User: This antibody Fv is designed against Intracellular protease 1, possibly just one domain of it. How does it sit?

Target: MKIAFVIYDGITLLDFAGVFDPITRLKTMGFRYDLRWDLCARKDTIRSTEGVTFTASRVDNNLAEYDYVIVPGETG

Starting design: VH: EVQLQESGAELMKPGASVKISCKATGYTSTNSLTEWIKQRPGHSLEWIGEIWLNTGSTYYNEKVKGKVTFTADASSNTAYMQLSSLTSEDSAVYYCARIEYLYVYWGQGTTLTVSS VL: DIELTQSPATLSVTPGDSVSLSCRASQSYGMLLHWYQQKSHESPRLLIKYVNRLESGIPSRFSGSGSGTDFTLSINSVETEDFGVYFCQQDYVYSSTFGGGTKLDIK

The predicted pose of the binder on its target:
């Protein structure tokens, strides 16, 4: 399972962590060995509302290569 | 009982290209991750990269950029690795490994010998 | 890349001895460290996942420990079938990396 976590300027830390932490624990806690993810953005770095800087792992890539695309905060 | 069968040993000349296959038999998931690992004689294991069979999504180790190309045929449950412009540095055993949920399966290895 | 340094390079022991093999990471990355055994002319065999989780079918004389950057594979009372090379692997960050290996030889 390959997941894109979309990050953007103005994301909140709680919105990001609320999806990133539980999902990635599937791998880090040993429930799945076949889990991969990328932090996908429109530019190399983005800034949260709290002033934290994130470095994207992929910039402007084709999101069709992912099984799931998650945009933290959009479901809220 | 998933089993991985790699293609047979290859003896190649410098400058040639070779394509190594890794076929899984038994049941499989709908989107399996296949990794490729190189081992030169007397050396450690070197991770080459990975491919997802159904999406074709790949990641390559930067050290092999331009040397290696992954492809896959999901209908035959087979992953391929092509090495181009062969040199003696490409002489190694090449393993495929498949990761499905909690399970890791290894192929038997393909010995590639590049000699002038 | 996370560099994994294994020590010693070779460890000569008599069957029945207990041994510890070291793997050190160039930076802390969590608990996604795995141990493999490779016997001569064979594919690598997964022994331990996530530092300390013994893979199904692996004898209980094998165990793993560690955190941060320092990890250990322990073999309690080495048997003749245990001789071979042992590799650690990190699997968290691209590119995945393996240590240089520790060869376990009969003395």
């Amino acid at each position: 399972m390959k997941i894109a976590f979309v990050i953007y300027d103005g994301i909140t830390l709680l919105d990001f962590a609320g999806v990133f932490d539980p999902i990635t624990r599937l791998k880090t806690m040993g429930f799945r060995y076949d889990l991969r993810w990328d932090l996908c953005a429109r530019k190399d770095t983005i800034r949260s509302t709290e002033g934290v800087t994130f470095t994207a792992s992929r910039v402007d890539n084709n999101l069709a290569e992912y099984d799931y695309v998650i945009v933290p905060g959009e479901t809220g | 009982e998933v089993q991985l069968q790699e293609s047979g040993a290859e003896l190649m000349k410098p400058g040639a290209s070779v394509k190594i296959s890794c076929k899984a038999t038994g049941y499989t998931s709908t989107n399996s991750l296949t990794e490729w690992i190189k081992q030169r004689p007397g050396h450690s294991l070197e991770w080459i990269g990975e491919i997802w069979l159904n999406t074709g999504s790949t990641y390559y180790n930067e050290k092999v950029k331009g040397k290696v190309t992954f492809t896959a045929d999901a209908s035959s449950n087979t992953a391929y690795m092509q090495l181009s412009s062969l040199t003696s540095e490409d002489s190694a055993v090449y393993y495929c490994a498949r990761i499905e949920y909690l399970y890791v399966y290894w192929g038997q290895g393909t010995t590639l010998t590049v000699s002038s | 890349d996370i560099e994994l340094t294994q020590s010693p390079a070779t460890l000569s022991v008599t069957p029945g001895d207990s041994v510890s093999l070291s793997c050190r990471a160039s930076q802390s990355y969590g608990m996604l460290l795995h141990w493999y055994q490779q016997k001569s002319h064979e594919s690598p065999r997964l022994l331990i996942k996530y530092v300390n989780r013994l893979e199904s079918g692996i004898p209980s004389r094998f165990s793993g420990s560690g955190s941060g950057t320092d990890f250990t594979l322990s073999i309690n009372s080495v048997e003749t079938e245990d001789f071979g090379v042992y590799f650690c692997q990190q699997d968290y960050v691209y590119s995945s990396t393996f240590g240089g290996g520790t060869k376990l030889d009969i003395k």

Expert: All structures and outcomes here come from prediction, and nothing is measured. Numbering is sequential along each chain; residues marked VH or VL are the binder's, and all others are the target's.

The Fv covers the stretch from Lys27 to Arg36. VH Glu35 and VH Glu50 form salt bridges with Arg36, as VL Asp91 does with Lys27. VH Tyr101 hydrogen-bonds to Tyr33 and Asp34 through its backbone, and both chains surround Tyr33. VH Trp52 lies against Met1, Lys2, Asp34 and Arg36.

User: What happens with VH Asn31Asp, VH Thr55Leu and VL Leu32Tyr?

Expert: Predicted affinity is much lower. VH Asn31 hydrogen-bonds to Asp67, whereas aspartate puts a like charge beside it, probably causing repulsion. VH Leu55 gains packing on Tyr66 and Asp67, while VL Tyr32 keeps Thr28 but loses Lys27. The starting design remains the parent.

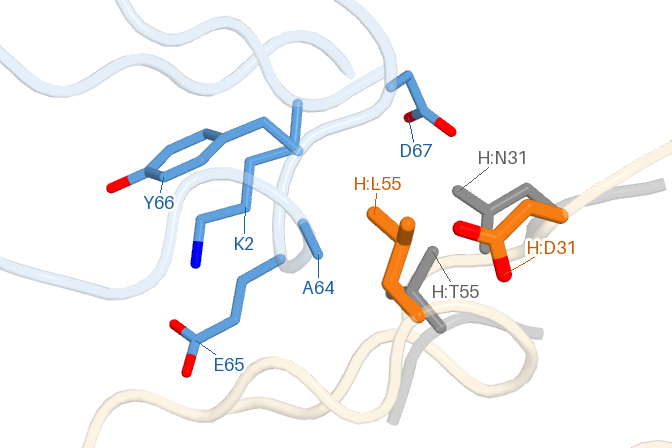
VH Thr55Leu and VH Asn31Asp near Glu65, Tyr66 and Asp67, with old side chains gray, new ones orange and target residues blue. Here and below, any dashes link polar atoms that lie close in one sampled model; the text goes by what most predictions agree on, which may be fewer bonds.

User: And VH Ser57Phe with VH Ile99Val?

Expert: This mutant comes out far behind in the prediction. In CDR-H2, phenylalanine packs on Lys2 and Glu65 but cannot make serine's hydrogen bond to Lys2, and may suit these charged neighbors poorly. VH Val99 keeps isoleucine's contacts with Tyr33 and Asp34.

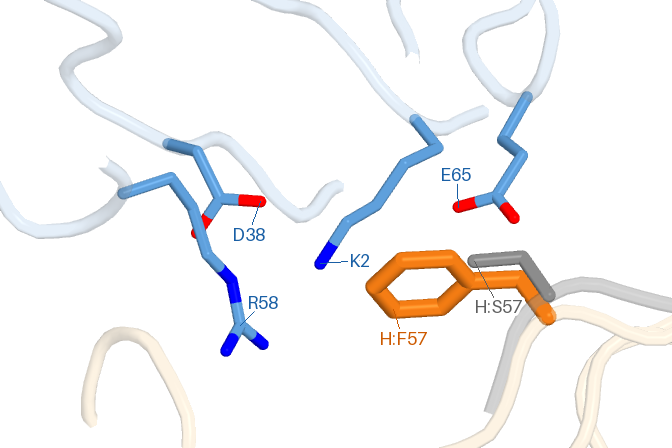
VH Ser57Phe with Lys2 and Glu65.

User: What about VH Leu102Thr and VL Lys49Asp?

Expert: The calculation favors the pair, which becomes the parent. VH Thr102 keeps leucine's contact with Phe31 and adds Tyr33. In the framework, VL Lys49 only packs on Tyr33, while aspartate also hydrogen-bonds to it. A better fit around this tyrosine plausibly outweighs the hydrogen bonds that CDR-L2 loses to the target backbone.

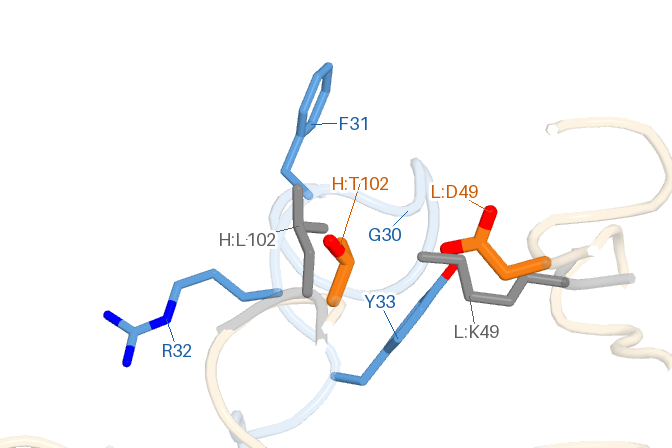
VH Leu102Thr and VL Lys49Asp with Phe31 and Tyr33.

User: How do VH Thr55Ser, VH Ile99Val, VL Asp91Asn and VL Tyr94Leu fare?

Expert: They are expected to enhance affinity, and all are carried forward. VH Ser55 and VL Leu94 turn glancing contacts into packing on Glu65 and Arg36, respectively. Yet VL Asn91 gives up the Lys27 salt bridge and VL Val93 loses its contacts, so the gain is not readily explained. VH Val99 again keeps its partners, and now appears in both a favored and a disfavored mutant.

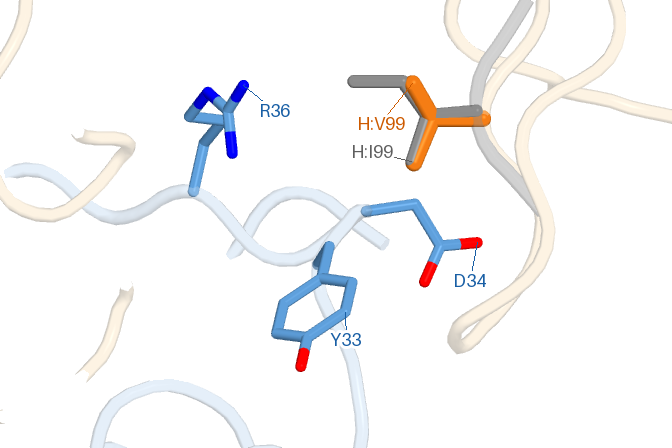
VH Ile99Val with Tyr33, Asp34 and Arg36.

User: What comes of VH Val99Ala, VH Glu100Ile and VL Arg53Trp?

Expert: The calculation strongly disfavors them and finds no reliable placement for the Fv. In the parent, VH Val99 packs on Tyr33 and Asp34, VH Glu100 grazes Asp34, and VL Arg53 hydrogen-bonds to Tyr33 and the Gly30 backbone. Alanine may leave a gap, and tryptophan may be unable to reproduce arginine's bonds.

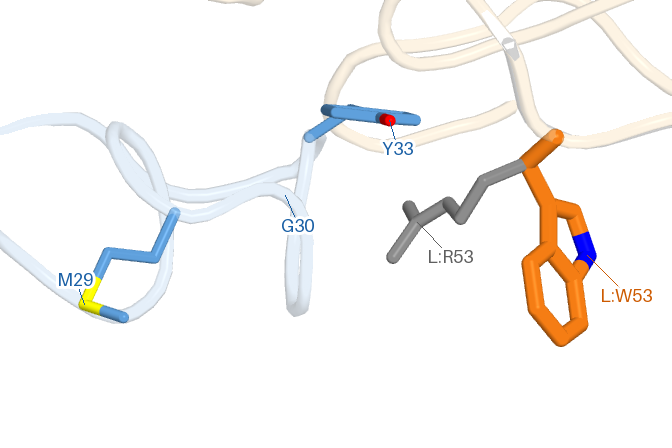
VL Arg53Trp, laid onto the parent's pose, with Met29, Gly30 and Tyr33.

User: And VH Leu33Tyr, VH Ser55Glu and VL Leu32Ser?

Expert: Predicted affinity is far lower, again without a trustworthy pose, so explanations are tentative. Tyrosine adds bulk where VH Leu33 meets Asp34, and VH Glu55 would bring negative charge toward Glu65. Serine shortens the side chain with which VL Leu32 spans Lys27, Thr28 and Tyr33.

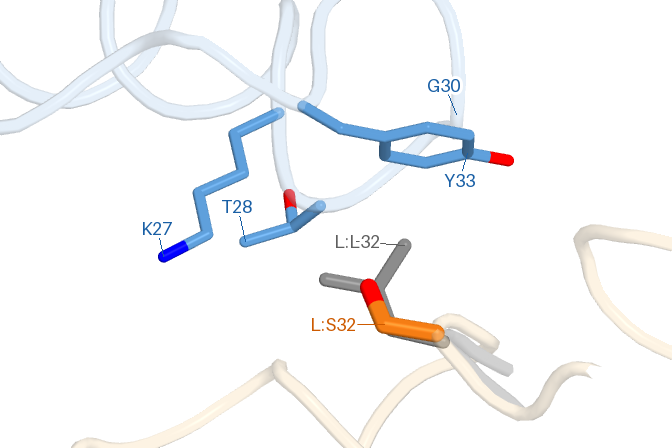
VL Leu32Ser, overlaid on the parent's pose, with Lys27, Thr28 and Tyr33.

User: Suppose VL Leu32Ser comes with VH Tyr101Ile and VL Tyr50Arg?

Expert: The modelled interaction gets much weaker. VL Ser32 only brushes Lys27 and Thr28 and loses Tyr33. VH Ile101 still packs on Arg32 but drops the backbone hydrogen bond to Asp34. VL Arg50 bonds to the backbone of Met29 instead of Thr28, while VL Arg53 loses its hold on Gly30 and Tyr33.

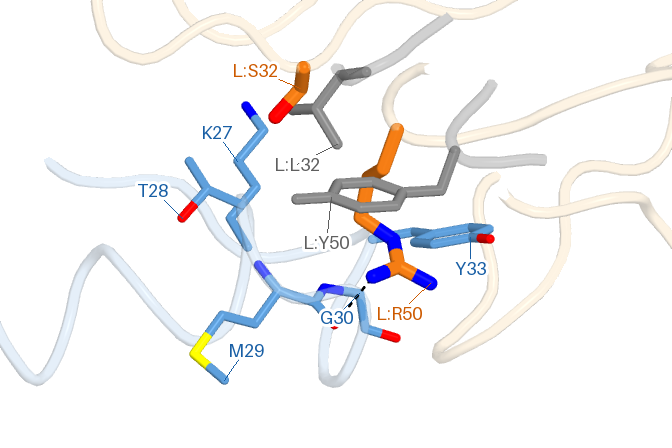
VL Tyr50Arg and VL Leu32Ser with the Lys27 to Gly30 stretch and Tyr33.

User: What about VH Leu33Val, VH Tyr101Phe, VL Tyr50Phe and VL Leu94Asn?

Expert: This mutant comes out behind in the prediction. VH Val33 and VH Phe101 preserve the old contacts, and VL Asn94 adds hydrogen bonds to Asp38 and the Trp37 backbone. VL Phe50, lacking a hydroxyl, loses the bond to Thr28's backbone, which may contribute to the decline.

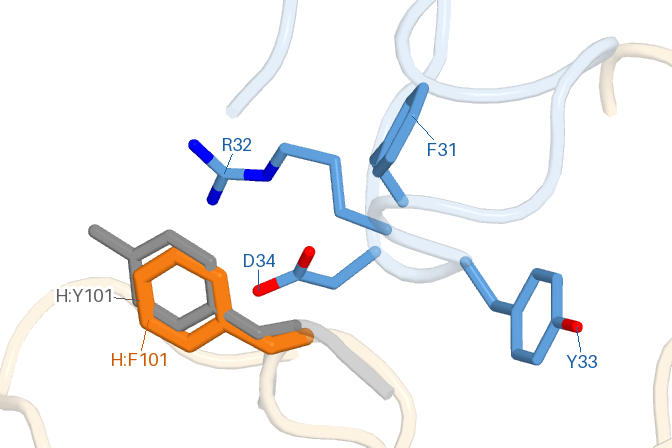
VH Tyr101Phe with Arg32, Tyr33 and Asp34.

User: How about VH Val99Ile, VH Tyr101Gly, VH Thr102Asn and VL Val93Pro?

Expert: Together they are expected to reduce affinity sharply. VH Gly101 retains backbone bonding but has no side chain to lay against Arg32. VH Asn102 trades packing on Phe31 and Tyr33 for backbone hydrogen bonds, and VL Asp49 loses Tyr33. VH Ile99 keeps the same partners, and VL Pro93 gains a backbone bond to Lys27. The new bonds apparently cannot replace the lost packing.

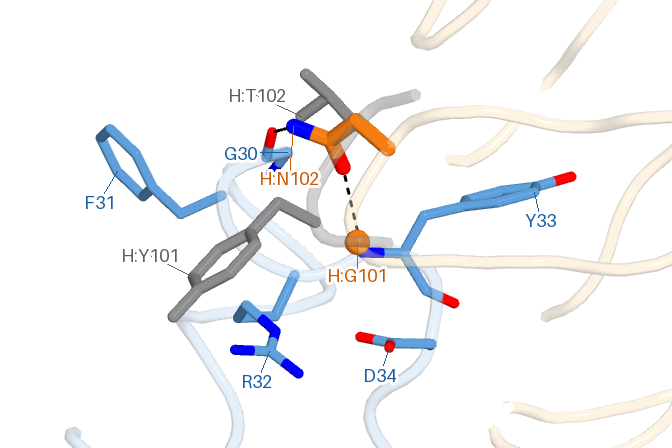
VH Tyr101Gly and VH Thr102Asn with Gly30 through Asp34.

User: And VL Leu32Ile, VL Arg53Gly and VL Tyr92Asn?

Expert: The calculation disfavors these by a wide margin. Even the similar VL Ile32 loses Tyr33. VL Gly53 gives up arginine's bonds to Gly30 and Tyr33, and VL Asn92 merely grazes Thr28, where tyrosine packs. VL Tyr50 gains contacts, seemingly too little to compensate.

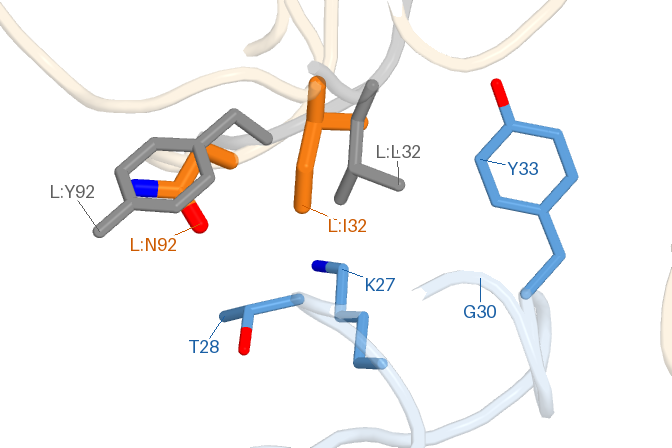
VL Leu32Ile and VL Tyr92Asn with Lys27, Thr28 and Tyr33.

User: What happens with VH Trp52Tyr, VH Ser55Lys and VL Tyr92Met?

Expert: Predicted affinity is higher, making this the new parent. VH Tyr52 keeps most of tryptophan's packing and adds hydrogen bonds to the backbone of Met1, Asp34 and Arg36. VH Lys55 still packs on Glu65, where positive charge may help, though no salt bridge appears. Flexible VL Met92 keeps Thr28, reaches Trp37 and makes a backbone bond to Lys27. Any of these could contribute.

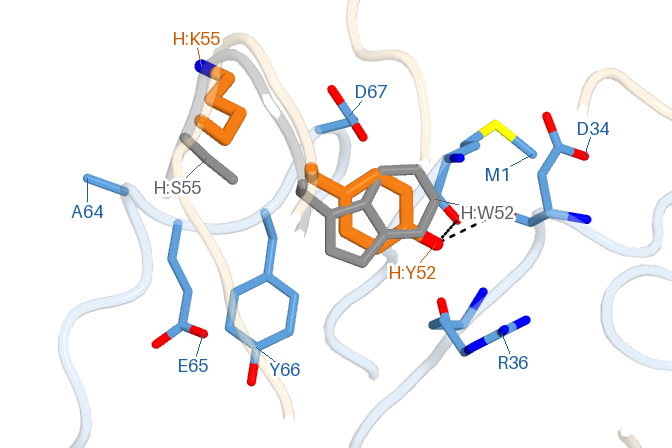
VH Trp52Tyr and VH Ser55Lys with Met1, Asp34, Arg36 and Glu65.

User: What do VH Asn31Tyr, VH Tyr52Asn and VH Tyr101Trp do?

Expert: They weaken the modelled interaction considerably. Small VH Asn52 bonds to Asp67 but abandons tyrosine's whole network, a likely cost, and VH Ser57 loses its bonds to Lys2 and Glu65. VH Tyr31 exchanges the Asp67 hydrogen bond for bonds to Met1 and Tyr68, while VH Trp101 keeps the old contacts.

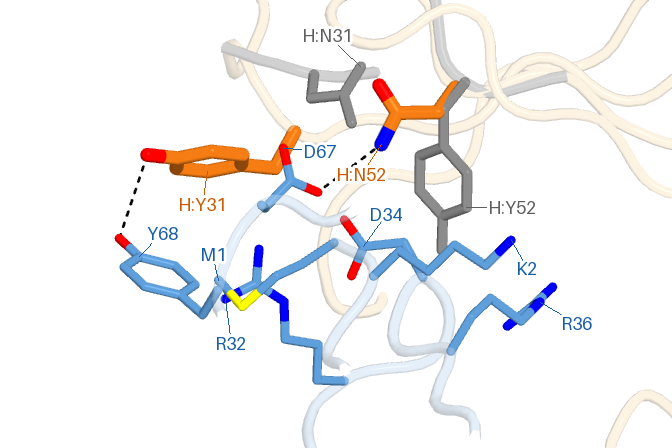
VH Tyr52Asn and VH Asn31Tyr with Met1, Arg36, Asp67 and Tyr68.

User: And VH Lys55Tyr, VH Val99Asn, VH Tyr101Ile and VL Asp49Tyr?

Expert: The prediction puts this mutant far behind. VH Asn99 stops packing on Tyr33 and VL Tyr49 loses the hydrogen bond to it, suggesting a looser pocket. VH Ile101 again lacks the Asp34 bond, while VH Tyr55 still rests on Glu65.

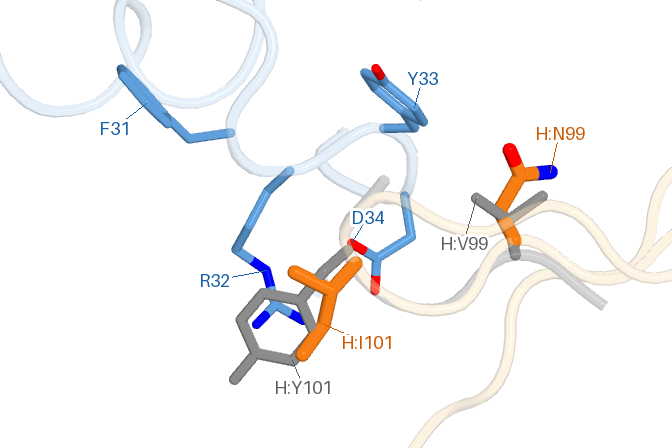
VH Tyr101Ile and VH Val99Asn with Arg32, Tyr33 and Asp34.

User: How do VL Leu32Glu, VL His34Tyr and VL Leu94Trp compare?

Expert: A large reduction in affinity is expected, even though VL Glu32 keeps leucine's contacts and adds a salt bridge to Lys27. VL Tyr34 still packs on Tyr33, but VL Trp94 loses Arg36 and VL Met92 loses Thr28 and Trp37. The bulkier rings may displace CDR-L3.

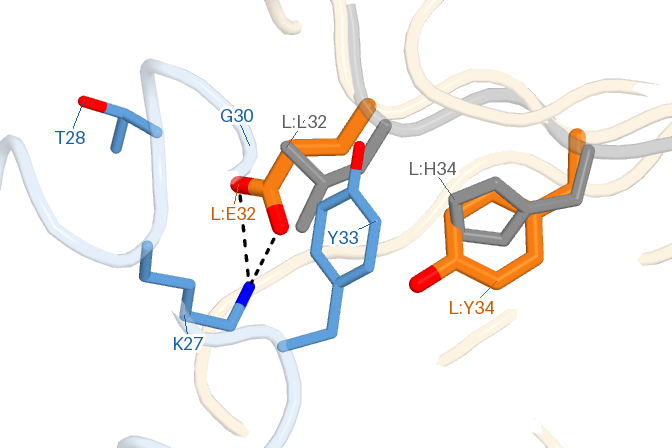
VL Leu32Glu and VL His34Tyr with Lys27, Thr28 and Tyr33.

User: What about VL Leu32His with VL Asn91Trp?

Expert: Predicted affinity is much lower, and the pose is too uncertain to read. In the parent, both positions touch Lys27, VL Leu32 by packing and VL Asn91 through a backbone bond, so two rings may crowd that spot.

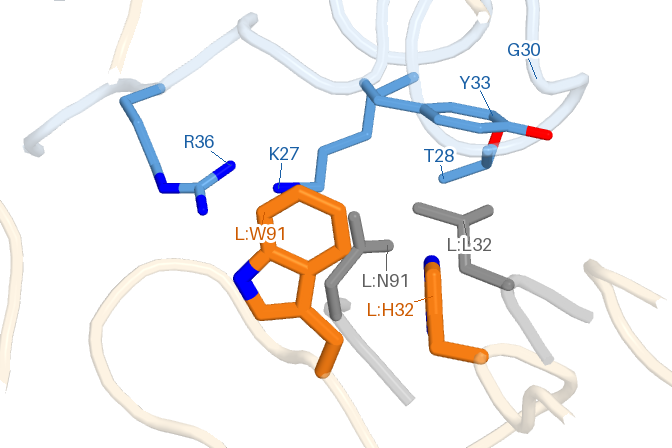
VL Leu32His and VL Asn91Trp with Lys27, Thr28 and Tyr33.

User: Which design is best overall?

Expert: The current parent, which comes out far ahead of the start and has a confidently predicted interface. It carries VH Trp52Tyr, VH Thr55Lys, VH Ile99Val, VH Leu102Thr, VL Lys49Asp, VL Asp91Asn, VL Tyr92Met and VL Tyr94Leu.

Its sequence: VH: EVQLQESGAELMKPGASVKISCKATGYTSTNSLTEWIKQRPGHSLEWIGEIYLNKGSTYYNEKVKGKVTFTADASSNTAYMQLSSLTSEDSAVYYCARVEYTYVYWGQGTTLTVSS VL: DIELTQSPATLSVTPGDSVSLSCRASQSYGMLLHWYQQKSHESPRLLIDYVNRLESGIPSRFSGSGSGTDFTLSINSVETEDFGVYFCQQNMVLSSTFGGGTKLDIK

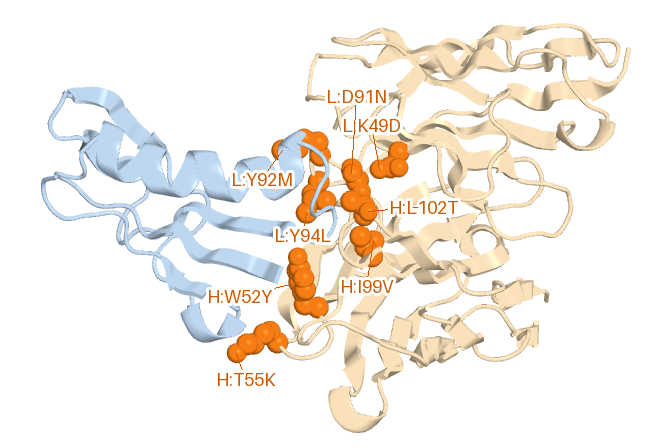
The whole final complex, with the target pale blue, the binder pale orange and side chains that differ from the start as orange spheres.

User: So what does this target want from a binder?

Expert: The predictions favor enclosing Tyr33 with compact side chains at VH Val99, VH Thr102, VL Leu32 and VL His34, plus a hydrogen-bond acceptor at VL Asp49. They favor aromatics at VH Tyr101, against Arg32, and VH Tyr52, against Met1, Lys2 and Arg36. The acids VH Glu35 and VH Glu50 pair with Arg36, though neither is varied.

Around the edge, the favored design uses hydrogen-bonding side chains: VL Tyr50 and VL Arg53 for the Thr28 to Gly30 backbone, VH Ser57 for Lys2 and Glu65, and VH Asn31 for Asp67. Nonpolar VL Met92 and VL Leu94 cover Trp37 and Arg36.

The predictions argue against acids facing Glu65 or Asp67, added bulk near Lys27, and trading packing for extra polar bonds. Every mutant replacing VL Leu32 or VH Tyr101 falls behind, but mutations always come in groups, so each single-position preference remains an inference.